User: The target is an Fe-S oxidoreductase from Pseudomonadota.

Target sequence: MTTLTQLQAEIDARVDSIRAENPDWLCRRGCDGCCHRLAEIPQLTAAEWALLQQGLATLPQALLQNIGRNIAALETQHSRPIVCPLLDQTTGACRVYSYRPIACRTYGFYVQRDKGLYCNDIESQVDSGALNDVVWGNQDAIDQRLKCTGESRELTAWFSGWFEME

Starting nanobody, numbered sequentially like the target: QVQLVESGGALVQPGGSLRLSCAASGFKVKKYLSRWYRQAPGKEREWVAGMFGKPEVPSYEDSVKGRFTISRDDARNTVYLQMNSLKPEDTAVYYCNVFKMNEYWGQGTQVTVSS

Predicted complex (target, then binder):
């Protein structure tokens, strides 16, 4: 059985390799483009939710309250794309960066079948032939292993279950 | 009414151990994010450890990881901080904190690590 820690280490190694060979890589800390344009509410396995909770536990009251309000608003939002409820829109930083789900770690560096999981800016570079020598990660392999880390639920469902404990 | 009462702070030599307790009344701690903070003289209050109620997920500030353990006894409605391998830099007033919709603080308990 693959642990979440093992998956993270493998993803980090891929990301580091790509960045080492491409010093001006577009997907870097401080870029929040994908966090503003999520296609759907993020889904997390039980292990990913447990890790996220470790990050949430470190946050001051004001940030936790803001996240709670964002989650509540998201539960009634039908329009897409959505803004990630964990994004600090002022700084562009993820409030729980070190505790991010796997999808947030692979985005910008992985492909699934013949489709790149990256932003339009990277897609334009790929289309121009500028990134032909990049060794992309395999998202299907990651997804199969991630399923072994527990039941998957939407982020909003995980938050609701936490508030409904008796 | 809601109250948090810390206890267990003491003077201890470096390398020693202490267990802090945070007894809660007026609510069930298992429904809250439980945290320990500390404030050393002349410094800002800093987060030390936290634990969600379900699943029970502990997390720790890097400087205490491996030495401190947060735990909870739901029957006694009490949160604990087991502190091992104490160092002089752990000297501080330790505060219990709980959060869900509102935030509640205890009054603090003094821990002094001195040779």
């Amino acid at each position: 059985m693959t642990t979440l820690t093992q998956l993270q280490a493998e993803i980090d190694a891929r990301v580091d390799s790509i960045r080492a060979e491409n010093p001006d890589w577009l997907c870097r800390r401080g870029c929040d483009g994908c966090c503003h344009r999520l296609a759907e509410i993020p889904q997390l396995t039980a292990a990913e939710w447990a890790l996220l909770q470790q990050g949430l536990a470190t946050l001051p009251q004001a940030l936790l309250q803001n996240i709670g309000r964002n989650i509540a608003a998201l539960e009634t939002q039908h329009s897409r794309p959505i803004v990630c409820p964990l994004l600090d829109q002022t700084t562009g930083a993820c409030r729980v960066y070190s505790y991010r789900p796997i999808a947030c770690r692979t985005y910008g560096f992985y492909v699934q079948r013949d489709k790149g999981l990256y932003c339009n800016d990277i897609e334009s570079q790929v289309d121009s032939g500028a990134l032909n020598d990049v060794v992309w990660g395999n998202q299907d392999a990651i997804d199969q292993r991630l399923k072994c880390t527990g039941e998957s639920r939407e982020l909003t469902a995980w938050f609701s279950g936490w508030f409904e404990m008796e | 009414q809601v109250q948090l009462v810390e206890s267990g702070g003491a003077l201890v030599q470096p390398g020693g151990s202490l267990r802090l307790s945070c007894a809660a009344s007026g609510f069930k701690v298992k429904k809250y994010l439980s945290r320990w903070y500390r404030q050393a003289p002349g410094k800002e209050r800093e987060w030390v450890a936290g634990m969600f109620g379900k699943p029970e997920v502990p997390s720790y500030e890097d400087s205490v990881k491996g030495r401190f353990t947060i735990s909870r006894d739901d029957a006694r409605n009490t949160v604990y901080l087991q502190m091992n391998s104490l160092k002089p830099e752990d000297t501080a007033v330790y505060y219990c904190n709980v959060f869900k919709m509102n935030e509640y603080w205890g009054q603090g308990t003094q821990v002094t690590v001195s040779s």

Expert: All structures and effects here come from a prediction model, and real binding may differ.

User: The first mutant has binder swaps G50->R, V57->P and E103->G. G50 grazes target A57, V57 lies against target A50, Q53 and Q54, and E103 against target Q61. What happens?

Expert: It is far less likely to bind than the start, by the model. No reliable pose emerges; arginine may crowd the interface, or proline distort CDR2.

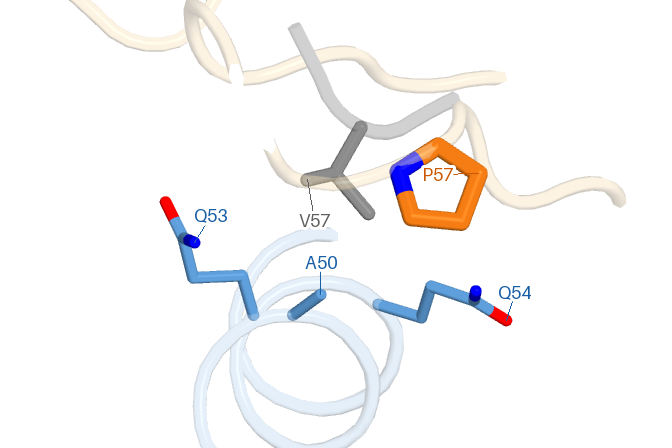
V57->P overlaid on the earlier pose by target A50, Q53 and Q54, with old side chains gray, new orange and target blue. Each close-up shows one of several predicted models, with close polar atoms joined by dashes; some don't hold up in repeat predictions, and the text doesn't count them.

User: What about K31->F, K54->M and K100->L? K31 forms a salt bridge with target E166, K54 brushes target Q53, and K100 rests on target F163.

Expert: Predicted affinity is much lower, with no trustworthy placement. Trading three charges for hydrophobic groups may suit this partly polar surface poorly.

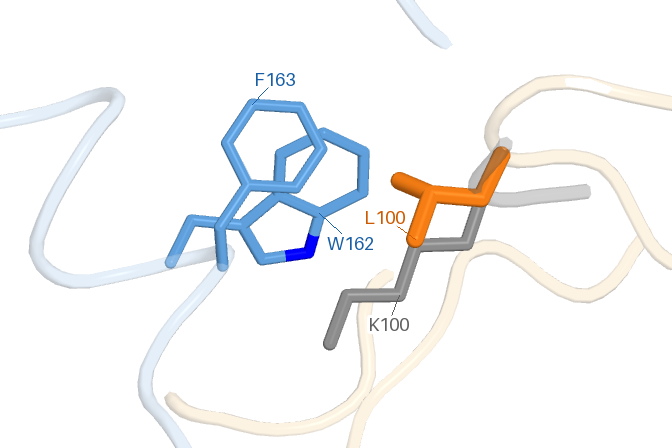
K100->L overlaid on the earlier pose near target W162 and F163.

User: And K31->N with K54->N, at those same lysines?

Expert: This is predicted to strengthen binding and becomes the best design so far. N31 rests against target E166 without the salt bridge, and N54 has no stable contact. The bridge seems dispensable, though the contacts don't explain the gain.

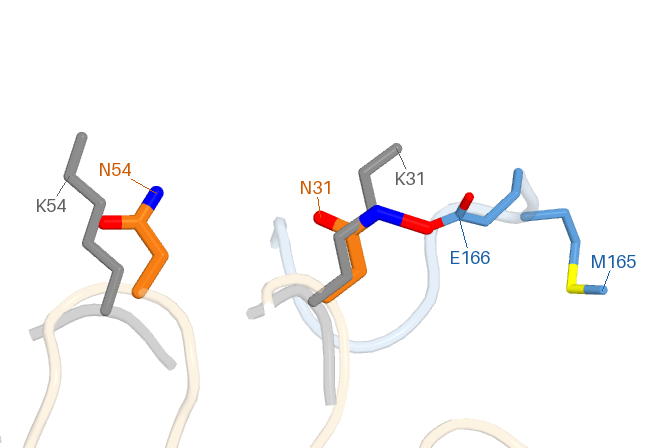
K31->N and K54->N, with target M165 and E166.

User: Keeping both asparagines, what do F52->Y, P58->L and S59->W do? In CDR2, F52 nestles against target Q53, L56, A57 and W162, while P58 skims target Q54 and S59 leans on it.

Expert: The mutant is far inferior by the score and cannot be placed confidently. Tyrosine's hydroxyl or tryptophan's bulk may not fit.

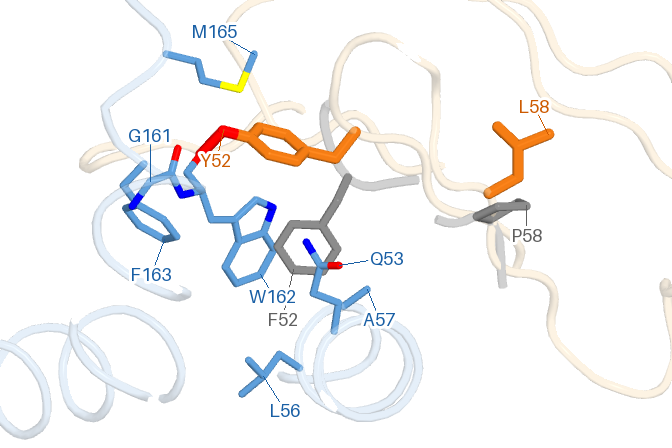
F52->Y and P58->L, with target residues including L56, A57 and W162.

User: Suppose P58->L comes with F52->N and N31->Y, where N31 touches target E166?

Expert: Predicted binding weakens sharply, leaving no dependable pose. Asparagine probably replaces phenylalanine poorly on a largely hydrophobic patch.

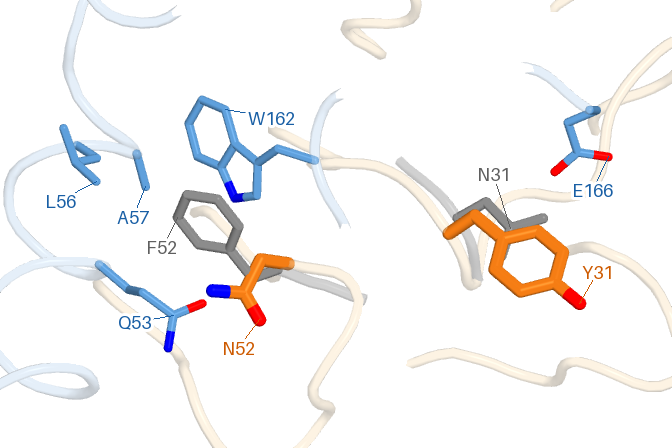
F52->N and N31->Y overlaid on the earlier pose, with target L56, W162 and E166.

User: How about V57->S and E103->D? V57 contacts target A50 and Q53; E103 in CDR3 meets target Q61 through packing and a backbone hydrogen bond.

Expert: By the model, binding is much less likely, and the pose is unresolved. Both side chains shrink, possibly losing packing, but their effects cannot be separated.

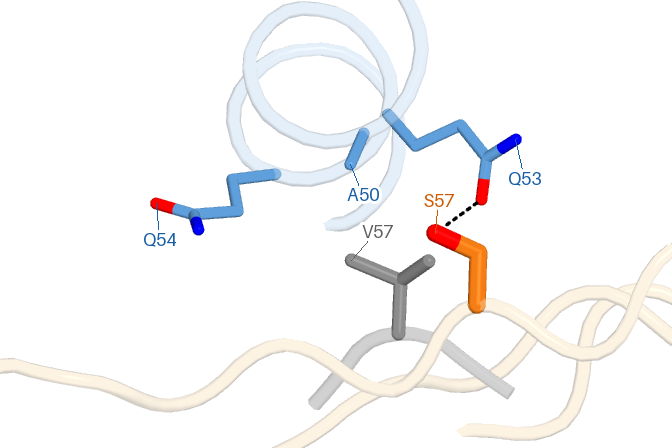
V57->S beside target A50, Q53 and Q54.

User: What of F52->L and F99->L? F52 covers the target's L56 and W162 patch, and F99 in CDR3 lies on target Q61, L64 and Q65.

Expert: Predicted affinity falls steeply, and no convincing complex forms. Leucine is hydrophobic too, so a broad, flat ring may matter at one or both positions.

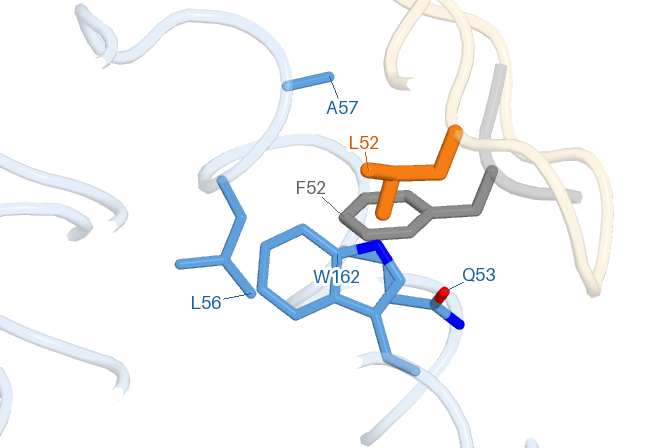
F52->L facing target Q53, L56, A57 and W162.

User: And F52->S on that patch, with P58->I at the light contact with target Q54?

Expert: This mutant is far inferior by the score, with no credible pose. Serine would likely leave the ring's space empty.

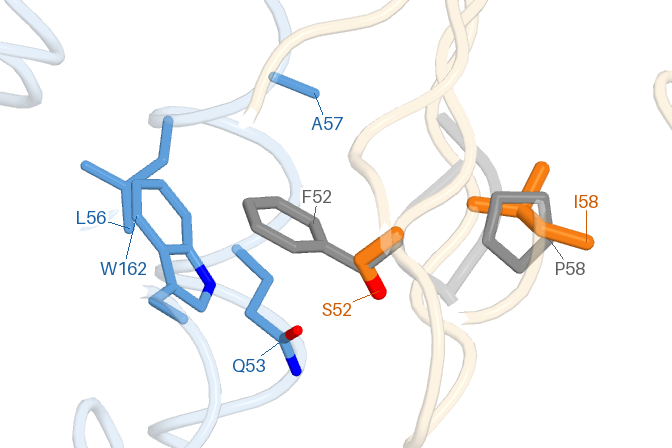
F52->S and P58->I overlaid on the earlier pose, with target L56, A57 and W162.

User: What about L33->F and P55->A? L33 in CDR1 sits on target A57, and P55 just reaches target Q53.

Expert: They are predicted to weaken binding greatly, and placement is uncertain. Phenylalanine may be too bulky there, or alanine may loosen CDR2.

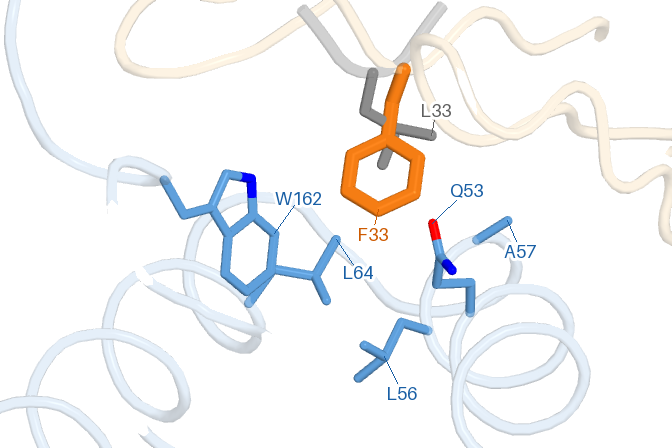
L33->F among target L56, A57, L64 and W162.

User: Does pairing F52->L, over target L56 and W162, with P55->L, beside target Q53, change things?

Expert: Binding is far less likely than for the best design so far, by the model. No pose is reliable, perhaps reflecting the lost ring, the lost proline rigidity, or both.

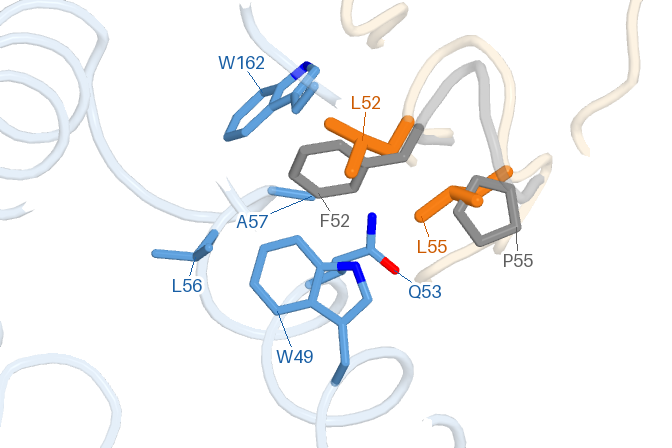
F52->L and P55->L, with target W49, Q53, L56 and W162.

User: Consider R35->Y and K100->N. R35 hydrogen-bonds to the backbone of target A57 and L59, and K100 now contacts target E164.

Expert: Predicted affinity is lower, and the nanobody docks differently. Y35 grazes target N138 and A141, while N100 hydrogen-bonds to the backbone of target V134 and W136 and touches V135. Arginine's bonds, at the end of a target helix, may hold the original pose.

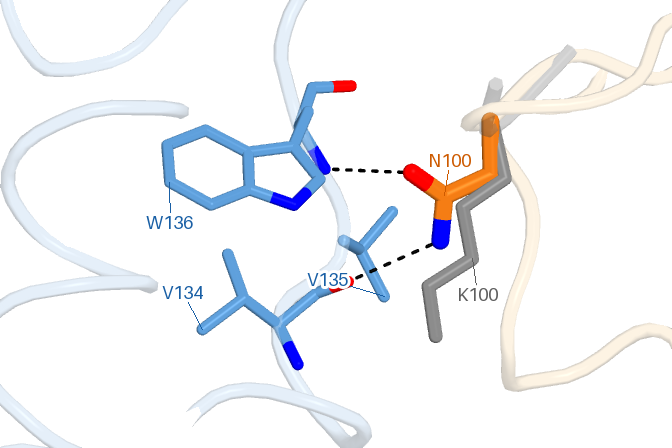
K100->N by target V134, V135 and W136, with the old binder overlaid on the new pose.

User: What do V57->S, P58->E and M101->R give? V57 contacts target A50 and Q53, P58 skims target Q54, and M101 has a backbone hydrogen bond with target Q65.

Expert: They are predicted to strengthen binding greatly, making this the best design so far. R101 hydrogen-bonds to the backbone of target G161, S57 rests on target Q53, and E58 only brushes target Q54.

Binder N54 also gains a hydrogen bond to target Q53, and binder E56 and S59 gain backbone-mediated ones to target Q54. This polar network may explain the gain, but no single swap can claim it. V57->S also appeared beside E103->D, so its context evidently matters.

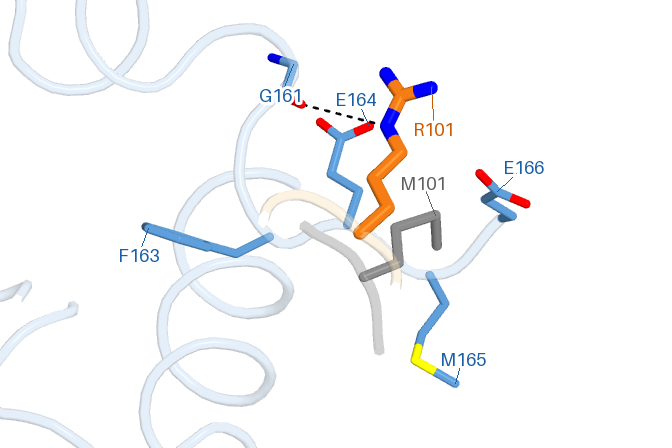
M101->R near target G161, F163 and E164.

User: From that design, what about L33->Y, R35->Y and N54->V? L33 touches target A57 and F163, R35 bonds to the backbone of target A57 and L59, and N54 to target Q53.

Expert: The mutant is far inferior by the score, without a dependable pose. Valine cannot make asparagine's side-chain hydrogen bond, and the tyrosines may crowd the helix.

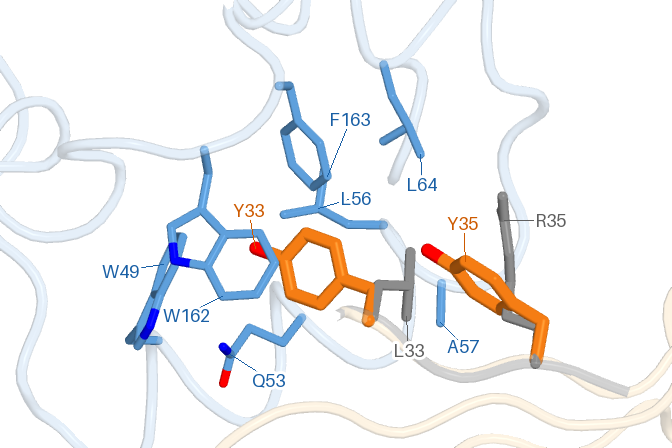
L33->Y and R35->Y overlaid on the earlier pose, with target L56, A57, L64 and F163.

User: And S57->I, R101->N and E103->L? S57 meets target Q53, R101 bonds to target G161's backbone, and E103 lies against target Q61.

Expert: Predicted affinity drops sharply, and the placement is unclear. Asparagine may be too short to reach G161, and the hydrophobic replacements may suit the glutamines poorly.

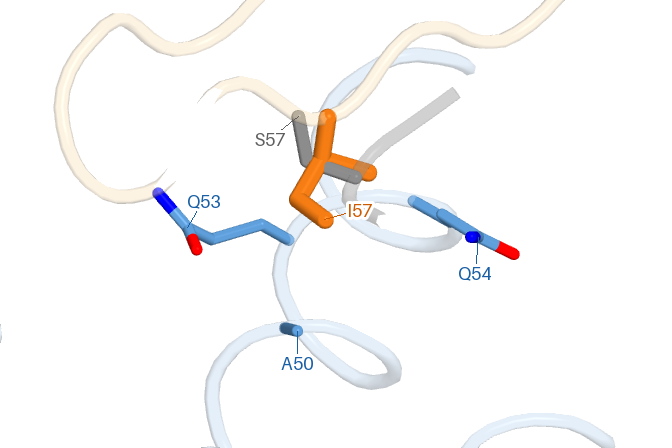
S57->I beside target A50, Q53 and Q54.

User: How do K28->T, N54->F and S57->T fare? K28 has no stable contact, N54 hydrogen-bonds to target Q53, and S57 rests on it.

Expert: Binding is much less likely, by the model. T28 stays free, F54 makes backbone hydrogen bonds with target W49 and Q53, and T57 touches target A50. Binder P55, K100 and R101 gain polar contacts with target Q53, E166 and Q65, respectively.

However, binder R35 loses its bond to target A57, F52 its packing on target F163, and E56 its bond to target Q54. These losses seem to outweigh the gains.

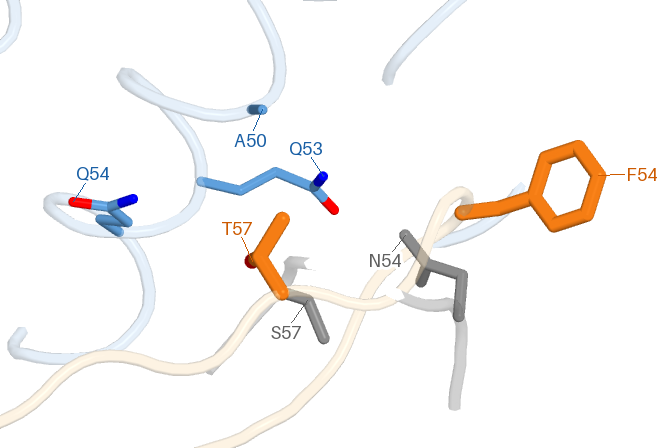
N54->F and S57->T by target A50, Q53 and Q54, with the old binder overlaid on the new pose.

User: What about F52->V, E58->H and F99->I? F52 covers target Q53, L56, A57, W162 and F163; E58 skims target Q54; F99 covers target Q61, L64, Q65 and F163.

Expert: They are predicted to weaken binding severely, with no reliable pose. Smaller, branched side chains probably cannot cover what the rings do.

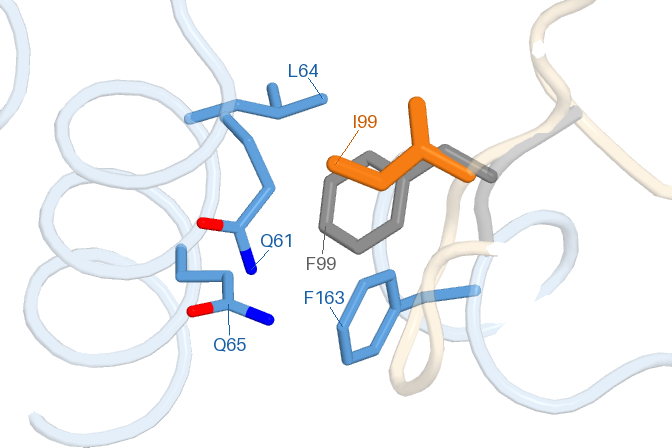
F99->I facing target Q61, L64, Q65 and F163.

User: Which design is best overall, and what does this target want?

Expert: The best carries K31->N, K54->N, V57->S, P58->E and M101->R. Its predicted affinity is far above the start's, and its modelled interface is confident.

Final sequence: QVQLVESGGALVQPGGSLRLSCAASGFKVKNYLSRWYRQAPGKEREWVAGMFGNPESESYEDSVKGRFTISRDDARNTVYLQMNSLKPEDTAVYYCNVFKRNEYWGQGTQVTVSS

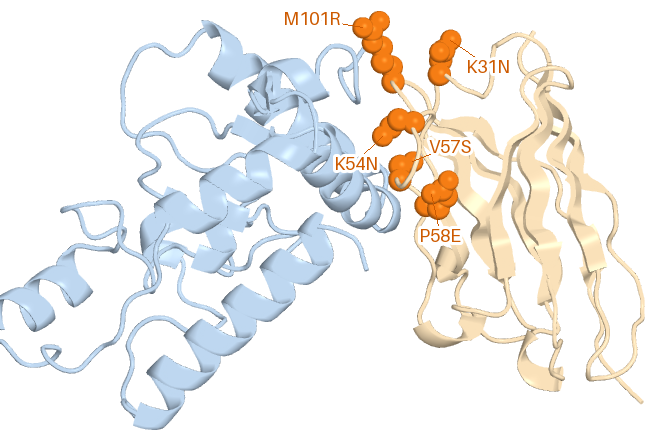
The final complex, with the target pale blue, the binder pale orange and side chains changed from the start as orange spheres.

The predictions favor a hydrophobic center: binder F52 over target L56, A57, W162 and F163, F99 over target L64 and F163, and L33 and framework W47 against target A57. Around it they favor polar side chains, with binder R35 and R101 reaching the target backbone, and N54, S57 and S59 meeting target Q53 and Q54. Binder K100 rests on target W162, and E103 on target Q61.

They disfavor replacing either phenylalanine, putting aromatics at binder positions 33 or 35, and making the polar rim hydrophobic. Because every mutant combines swaps, these remain inferences about individual positions.